# Side-chain swaps in a minibinder against a peptidase A2 domain protein

The binder covered an exposed strand, neighbouring loops and part of a helix on its target, a peptidase A2 domain-containing protein from Caulobacteraceae. Every structure and binding outcome below was computed, and none was measured.

Target sequence: MPNESVGFKSGLGGLSAADMLVQIGPTVHVDIGRKSRSEPGKAPDLAGKRIKALIDTGAGGDCIDETLAQELRLPATEKGVISGVGGRHEAVIYTARLYVPALDRLLFQQFTGVRLAEGEQLHRVLLGRTFLRHYRMSYDGVSGQVELSTGED

Starting binder, 94 residues: MEEVLKRFLEFLEELFEDDKEKAEKYKKKARKILKYIEKYMKEKGYKPKATLTVYMGDSYKVILEVGLISLMAQTKTKESFRKFIENYIEESNN

Folding the sequences together gives this model.
């Protein structure tokens, strides 16, 4: 079963790989958009944007930056409730297609809108436990290495 | 896969029971989408394992998984659920 690295193999700017893991967190590139164009034998083309997503065990469901959702004109189909340190809050629920090239994973699902850009977040998407339930994750905080695999025979 | 396809088509029939023309349109499109997904998975060398969970009662939930491709939603209203499904089917060909 293929393993895909979502951690850091080396440091940057005086930071070790482990420091980078603390500062940034496990990261994967994703394509996100509202449509999908499929050609035989080729990866799906979402006619969207390639951005960074944080793999976030602290989140139950998947989230998207509100500004990005608006830029992509994603359908806003419902309002939902998110729970965090400050309690329960209402949020807009968007629908999108998301493709993870490193994992060849294509999702069509709801994403909770959150304000990621205000926190100067590198990531525009959070992939939570609903995403992670399909993988085994190896998290090595000492080395900065993080790997995802299906673990299936 | 054929069993999951059959159940998904039955789900569409039930979800759009008040609009038979739309139900038939979406069943036809859904068959094409799922056949394409099955072919894609086989060409990639995966045995496509397919599962479907549907609940329609006091809330509405779907989880369709075919190999590495998934469709997932949970909504409080049937209207929101229909819109989610419509978006999936209408936007998969473009």

At the outset, binder residues 68–74, mostly its third strand, lay along target residues 104–110 and paired with the backbone at L106 and F108. The binder's second helix reached target S38 and D104, its third helix covered target T95 and F108, and its tail met target K35, S36 and R97. Each step swapped binder residues in the working design, the best one up to that point, and was compared with it.

## T77S+F84Y

Predicted affinity after T77S+F84Y was greatly reduced. In the third helix, Y84 kept the phenylalanine's contacts with target T95, F108, Q109 and Q110 and added a hydrogen bond to the F108 backbone. Binder S77 lost a faint contact with target E78, and binder K76 lost its backbone bond to that residue. Either swap could have been responsible, and both were dropped.

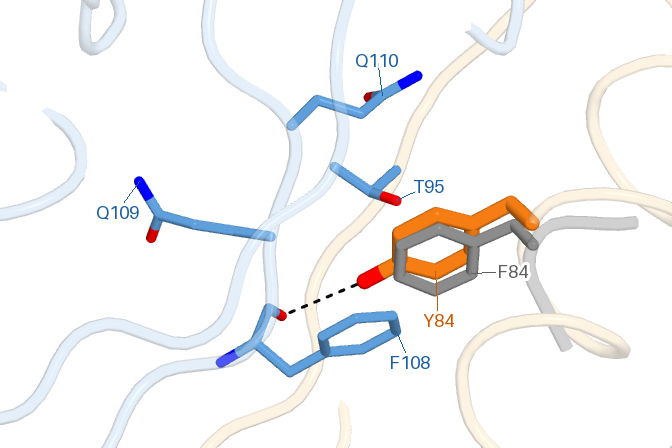
F84Y beside target T95, F108, Q109 and Q110, with the old side chain gray, the new one orange and target residues blue. These views use one predicted model apiece and draw its polar contacts as dashes; the text counts only contacts that most of the models share.

## S70W+Y88W

S70W+Y88W made the binder a worse partner in the prediction. On the pairing strand, W70 kept its backbone bonds and spread against target R105, L107, F131, H134 and Y135, while W88 reproduced the tyrosine's contacts with target R97 and F108. The extra contact brought no net benefit, perhaps because the larger rings fitted poorly.

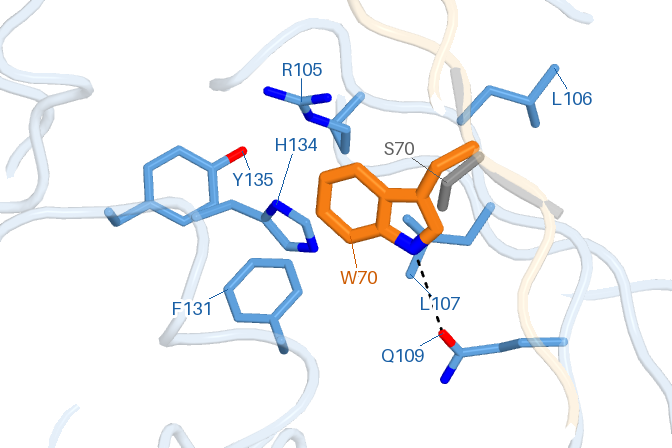
S70W among target R105, L106, L107, Q109, F131, H134 and Y135.

## Y40K+E43H+L68N+Y88L

On this prediction, Y40K+E43H+L68N+Y88L weakened binding. N68, just before the pairing strand, added hydrogen bonds to target D104, but K40 gave up the tyrosine's bond to it, and H43 made no lasting contact. L88 still reached target F108, although binder F84 no longer did. These losses may have outweighed the new bonds.

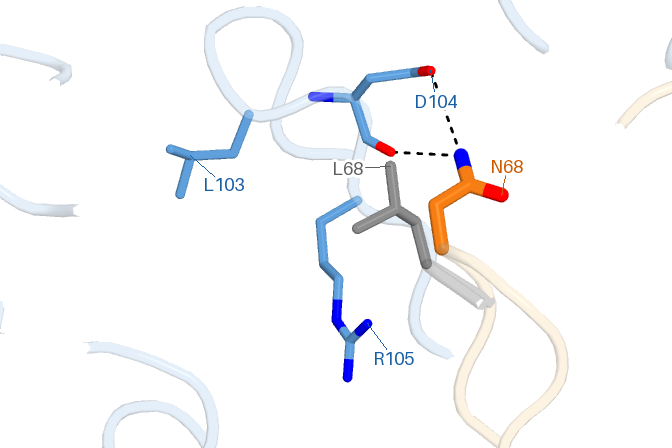
L68N beside target L103, D104 and R105.

## Y46F+G67W+L68F+L71E

With Y46F+G67W+L68F+L71E, the binder was expected to grip far more loosely, and no reliable complex emerged. The swaps put bulky rings in the loop facing target D104 and R105 and a charge where binder L71 had rested against target F108. Crowding or a buried carboxylate could explain the result.

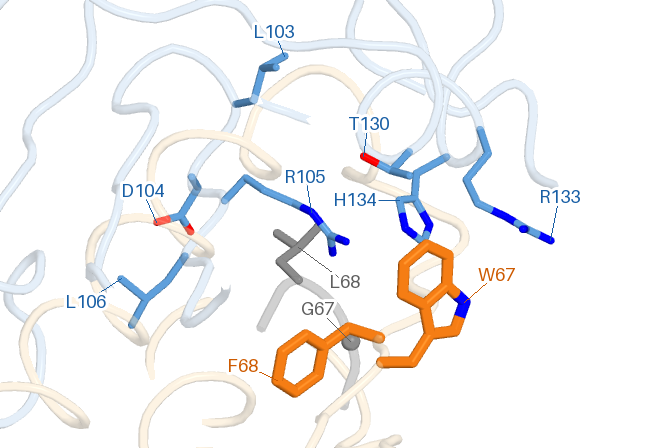
L68F and G67W laid onto the earlier design's pose, near target D104, R105 and L106.

## K44R+K76Y+F84M+N94R

K44R+K76Y+F84M+N94R was predicted to reduce affinity sharply, leaving the binder's placement uncertain. Binder K44 had formed a salt bridge with target D104, K76 had bonded through its backbone to target E78, and N94 had been free. Losing the F84 ring beside target F108 was one plausible cause.

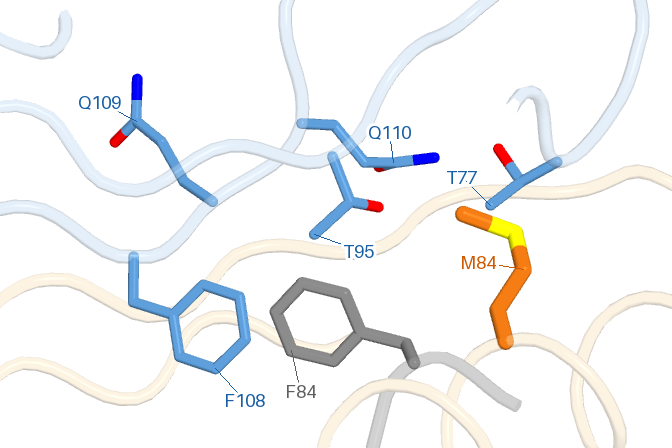
F84M with target T77, T95, F108, Q109 and Q110.

## G67D+K76W+Y88V+E91K

Modelled affinity after G67D+K76W+Y88V+E91K fell steeply, again without a dependable bound structure. The swaps replaced a flexible loop glycine, put a bulky ring near target E78, shortened the side chain meeting target F108 and placed a positive charge beside target K35. Their effects could not be separated.

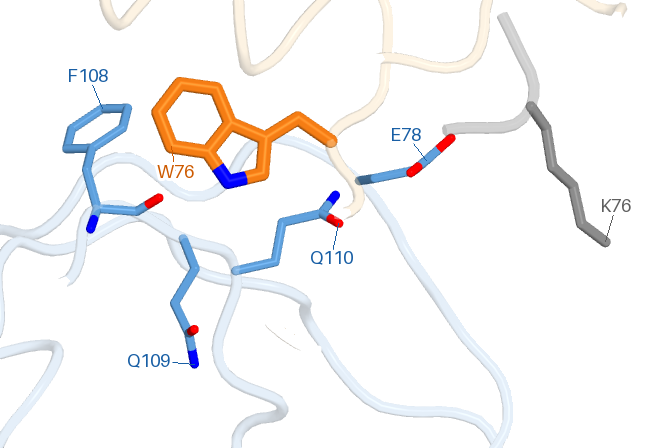
K76W laid onto the earlier design's pose, near target E78, F108, Q109 and Q110.

## E43I+P48Q

E43I+P48Q made the binder a better partner in the model. In the second helix, E43 had only grazed target G41, whereas I43 settled against P40 and G41, an uncharged patch that plausibly suits a nonpolar side chain. Binder position 48 made no lasting contact either way, and binder Y46 gained contact with target D104. Both swaps entered the working design.

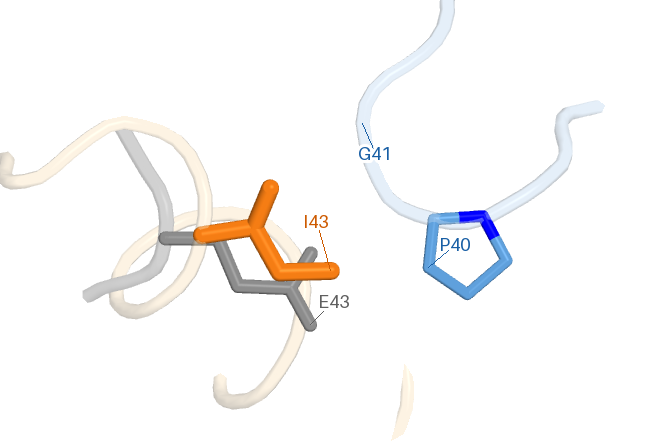
E43I beside target P40 and G41.

## I43W+S70W+T77R+N87K

By prediction, I43W+S70W+T77R+N87K made binding much weaker, with no trustworthy pose. Tryptophans replaced the isoleucine against target P40 and the small serine on the pairing strand, while positive charges arrived near target E78 and P75. This was the second setback involving S70W, though neither isolated it.

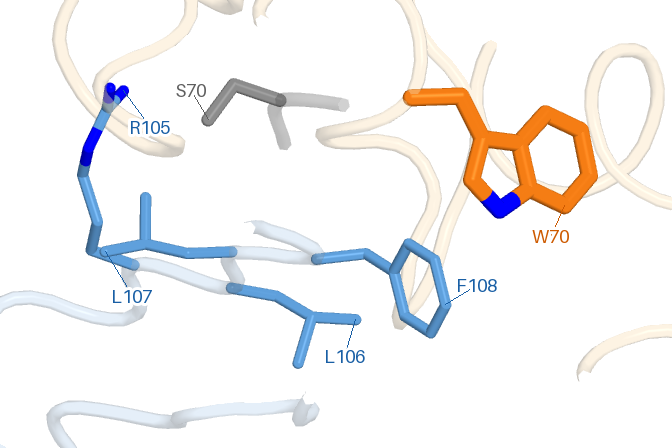
S70W laid onto the earlier design's pose, with target R105, L106, L107 and F108.

## K39D+T77Y

After K39D+T77Y, the binder was expected to hold about as tightly as the working design. D39 lost the lysine's contact with target P40, and Y77, like the threonine, only brushed target E78. Binder Y36 and Y40 gained contacts with target K42, possibly offsetting losses at E78. Neither swap was retained.

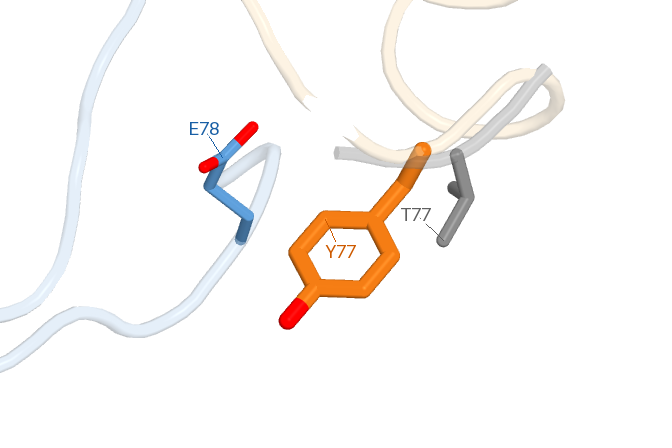
T77Y near target E78.

## F84Y+N87A

F84Y+N87A was predicted to lower affinity. Y84 again bonded to the target F108 backbone but lost contact with Q109, and the shorter A87 no longer rested against target P75. Both designs containing F84Y fared worse, suggesting that the hydroxyl did not repay the cost of burying it, although other swaps accompanied it each time.

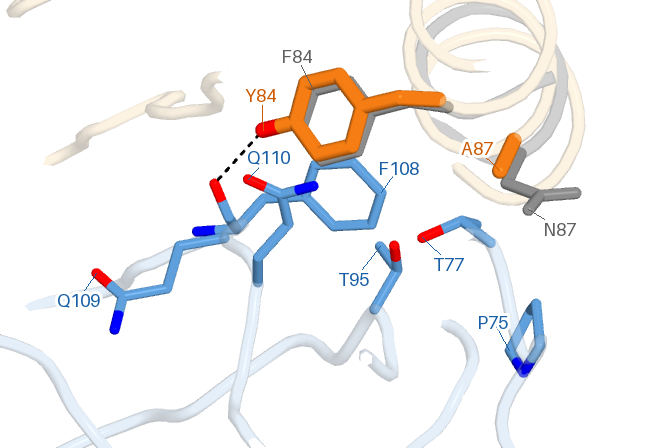
F84Y and N87A with target P75, T77, T95, F108, Q109 and Q110.

## L71V+E91D

Computed affinity after L71V+E91D improved. V71 maintained the contact with target F108, using a branched side chain generally well suited to strands. In the tail, D91 kept the glutamate's contacts with target K35 and S36 and added a salt bridge to R34. Either could have helped, and both were carried forward.

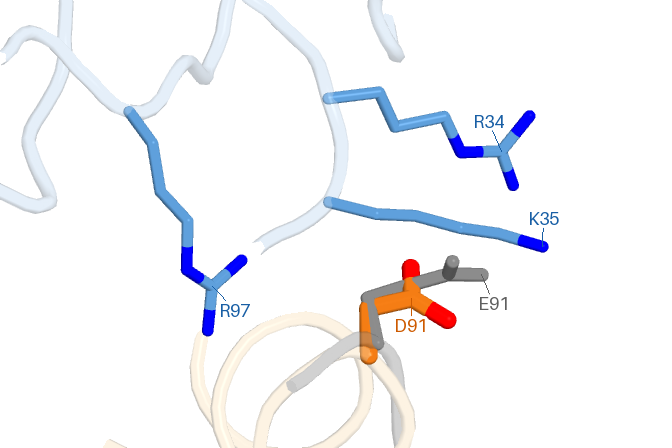
E91D beside target R34, K35 and R97.

## M72F+N93M

M72F+N93M left the binder a poorer partner in the model. F72 preserved the backbone pairing with target F108 without adding contacts. M93 could not reproduce the asparagine's hydrogen bond to the target S38 backbone, and binder N94 lost its bonds to target S36 and S38. A loosened tail was a likely explanation.

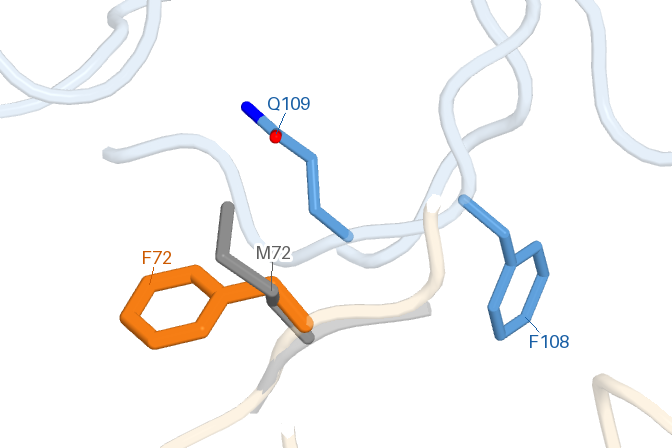
M72F beside target F108 and Q109.

## E65L+S80E

On this prediction, E65L+S80E made binding far weaker, and the complex could not be placed reliably. Leucine could not supply the hydrogen bond from binder E65 to target H134. Binder S80 had bonded to the target T77 backbone beside E78, where a glutamate might have been repelled.

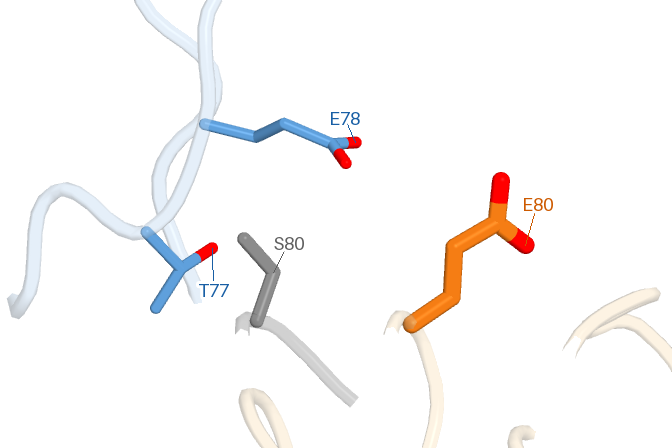
S80E laid onto the earlier design's pose, near target T77 and E78.

## Y88F+S92I

With Y88F+S92I, the modelled grip was looser than that of the working design. F88 kept the tyrosine's contacts, but I92 lost the serine's hydrogen bond to target R97. Binder D91 and N94 also lost bonds to target S36, again suggesting that the tail needed polar side chains.

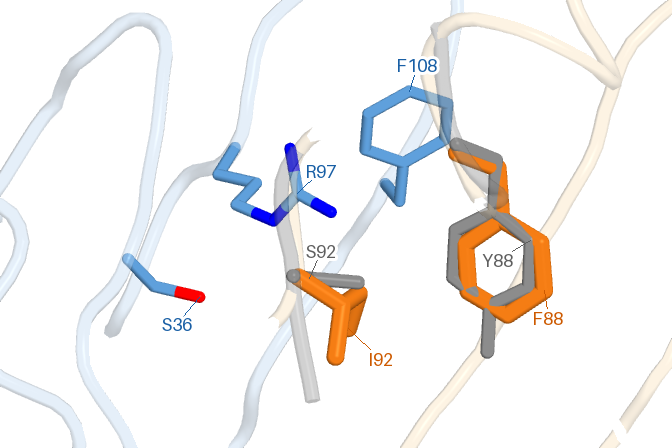
Y88F and S92I with target S36, R97 and F108.

## S70T+V71N

S70T+V71N was predicted to reduce affinity greatly. T70 retained the strand pairing and added a hydrogen bond to target R105, but N71 scarcely reached target F108, and the tail shed bonds to target S36 and S38. Replacing nonpolar cover on F108 with an amide may have been the main cost.

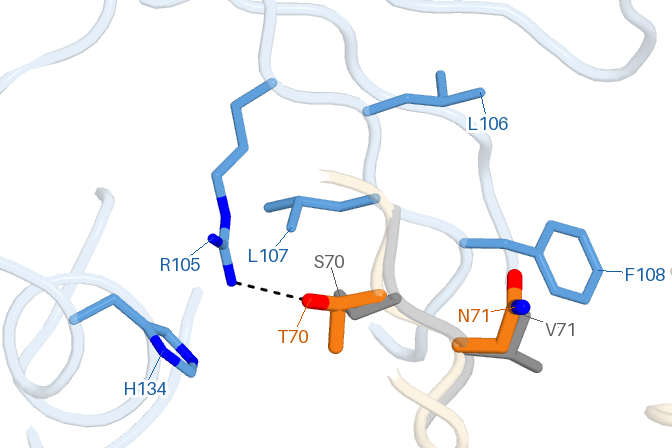
S70T and V71N with target R105, L106, L107, F108 and H134.

## N87L+N94H

Predicted affinity after N87L+N94H was essentially unchanged. In the third helix, L87 turned glancing contacts into firm ones with target P75 and T95, while H94 gave up hydrogen bonds to target S36 and S38. Gain and loss may have cancelled, and the working design stayed as it was.

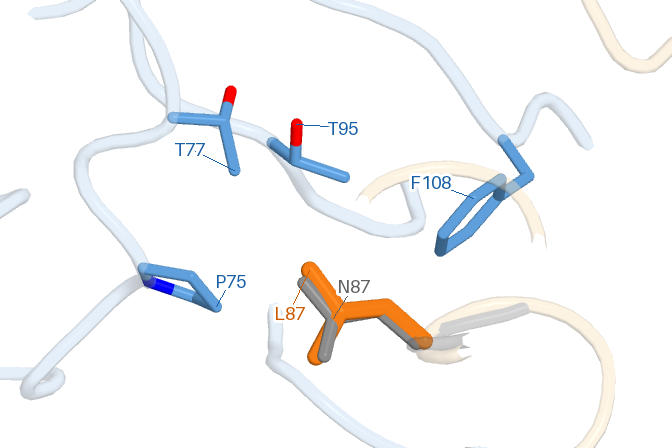
N87L among target P75, T77, T95 and F108.

## K44W+A73E+N87A+N93L

K44W+A73E+N87A+N93L made the binder a much worse partner in the prediction, with no credible bound arrangement. A73E put a long, charged side chain where alanine had fitted against target Q110, and N93L removed the amide that bonded to target S38. Binder positions 44 and 87 had made only light contacts. No single cause could be assigned.

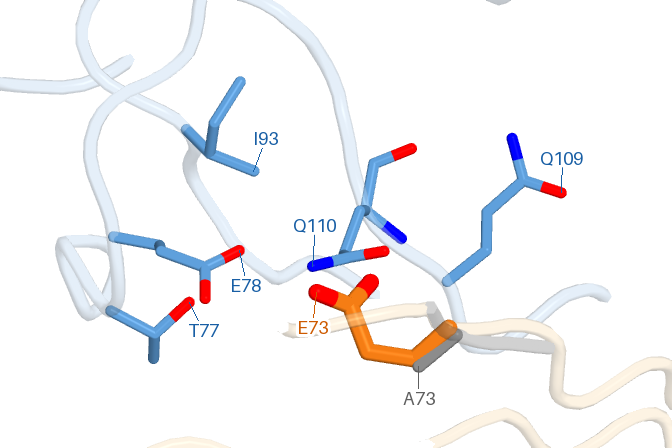
A73E laid onto the earlier design's pose, near target T77, E78, I93, Q109 and Q110.

## E65D+L68N+S80N+I89L

By prediction, E65D+L68N+S80N+I89L strengthened binding. On the second strand, D65 exchanged a hydrogen bond with target H134 for a salt bridge to R133, and binder S70 and M72 gained contacts with the same target helix. N68 added bonds to the side chain and backbone of target D104. N80 kept the bond to target T77 and added one to E78, while L89 made no lasting contact.

All four swaps were retained. L68N had earlier appeared in a design that fared worse, so its own contribution remained uncertain.

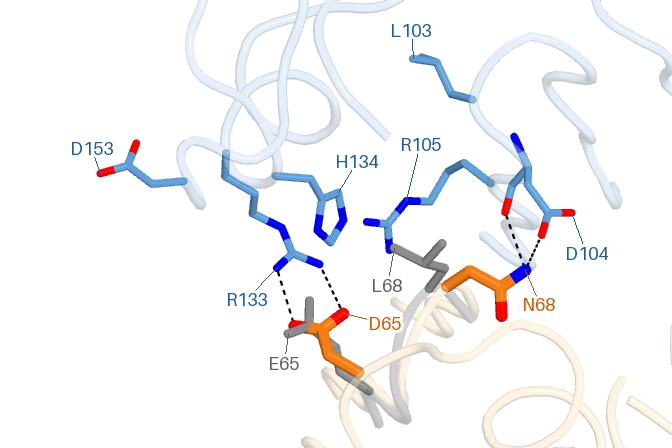
L68N and E65D with target L103, D104, R105, R133, H134 and D153.

## The resulting design

The best design overall carried E43I+P48Q+E65D+L68N+L71V+S80N+I89L+E91D. It was predicted to bind far better than the starting design, with a confidently modelled interface, although the salt bridge from binder D91 to target R34 was no longer seen.

Final sequence: MEEVLKRFLEFLEELFEDDKEKAEKYKKKARKILKYIEKYMKIKGYKQKATLTVYMGDSYKVILDVGNISVMAQTKTKENFRKFIENYLEDSNN

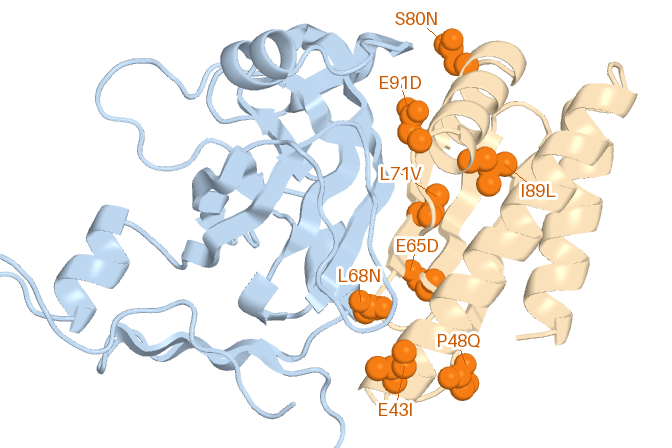
The final complex, with the target pale blue, the binder pale orange and side chains that differ from the start as orange spheres.

## What the predictions favored

Because swaps always came in groups, these preferences were inferences. The interface rested on backbone pairing of binder residues 68–72 with target L106 and F108. The predictions favored nonpolar cover for F108 from binder V71, F84 and Y88, small side chains at binder positions 70 and 73, and isoleucine at 43 against target P40.

Around that core, they favored polar partners: binder Y40, Y46 and N68 for target D104, D65 for target R133, and N80 for target T77 and E78. In the tail, aspartate at 91 suited the target's basic loop, and S92, N93 and N94 supplied hydrogen bonds to target R97, S36 and S38.

The predictions argued against tryptophan at binder position 70, polar or charged residues at 71, tyrosine at 84, glutamate at 73 or 80, and nonpolar residues at 92 or 93. Added contacts did not reliably raise predicted affinity, particularly when existing hydrogen bonds or cover on target F108 were lost along the way.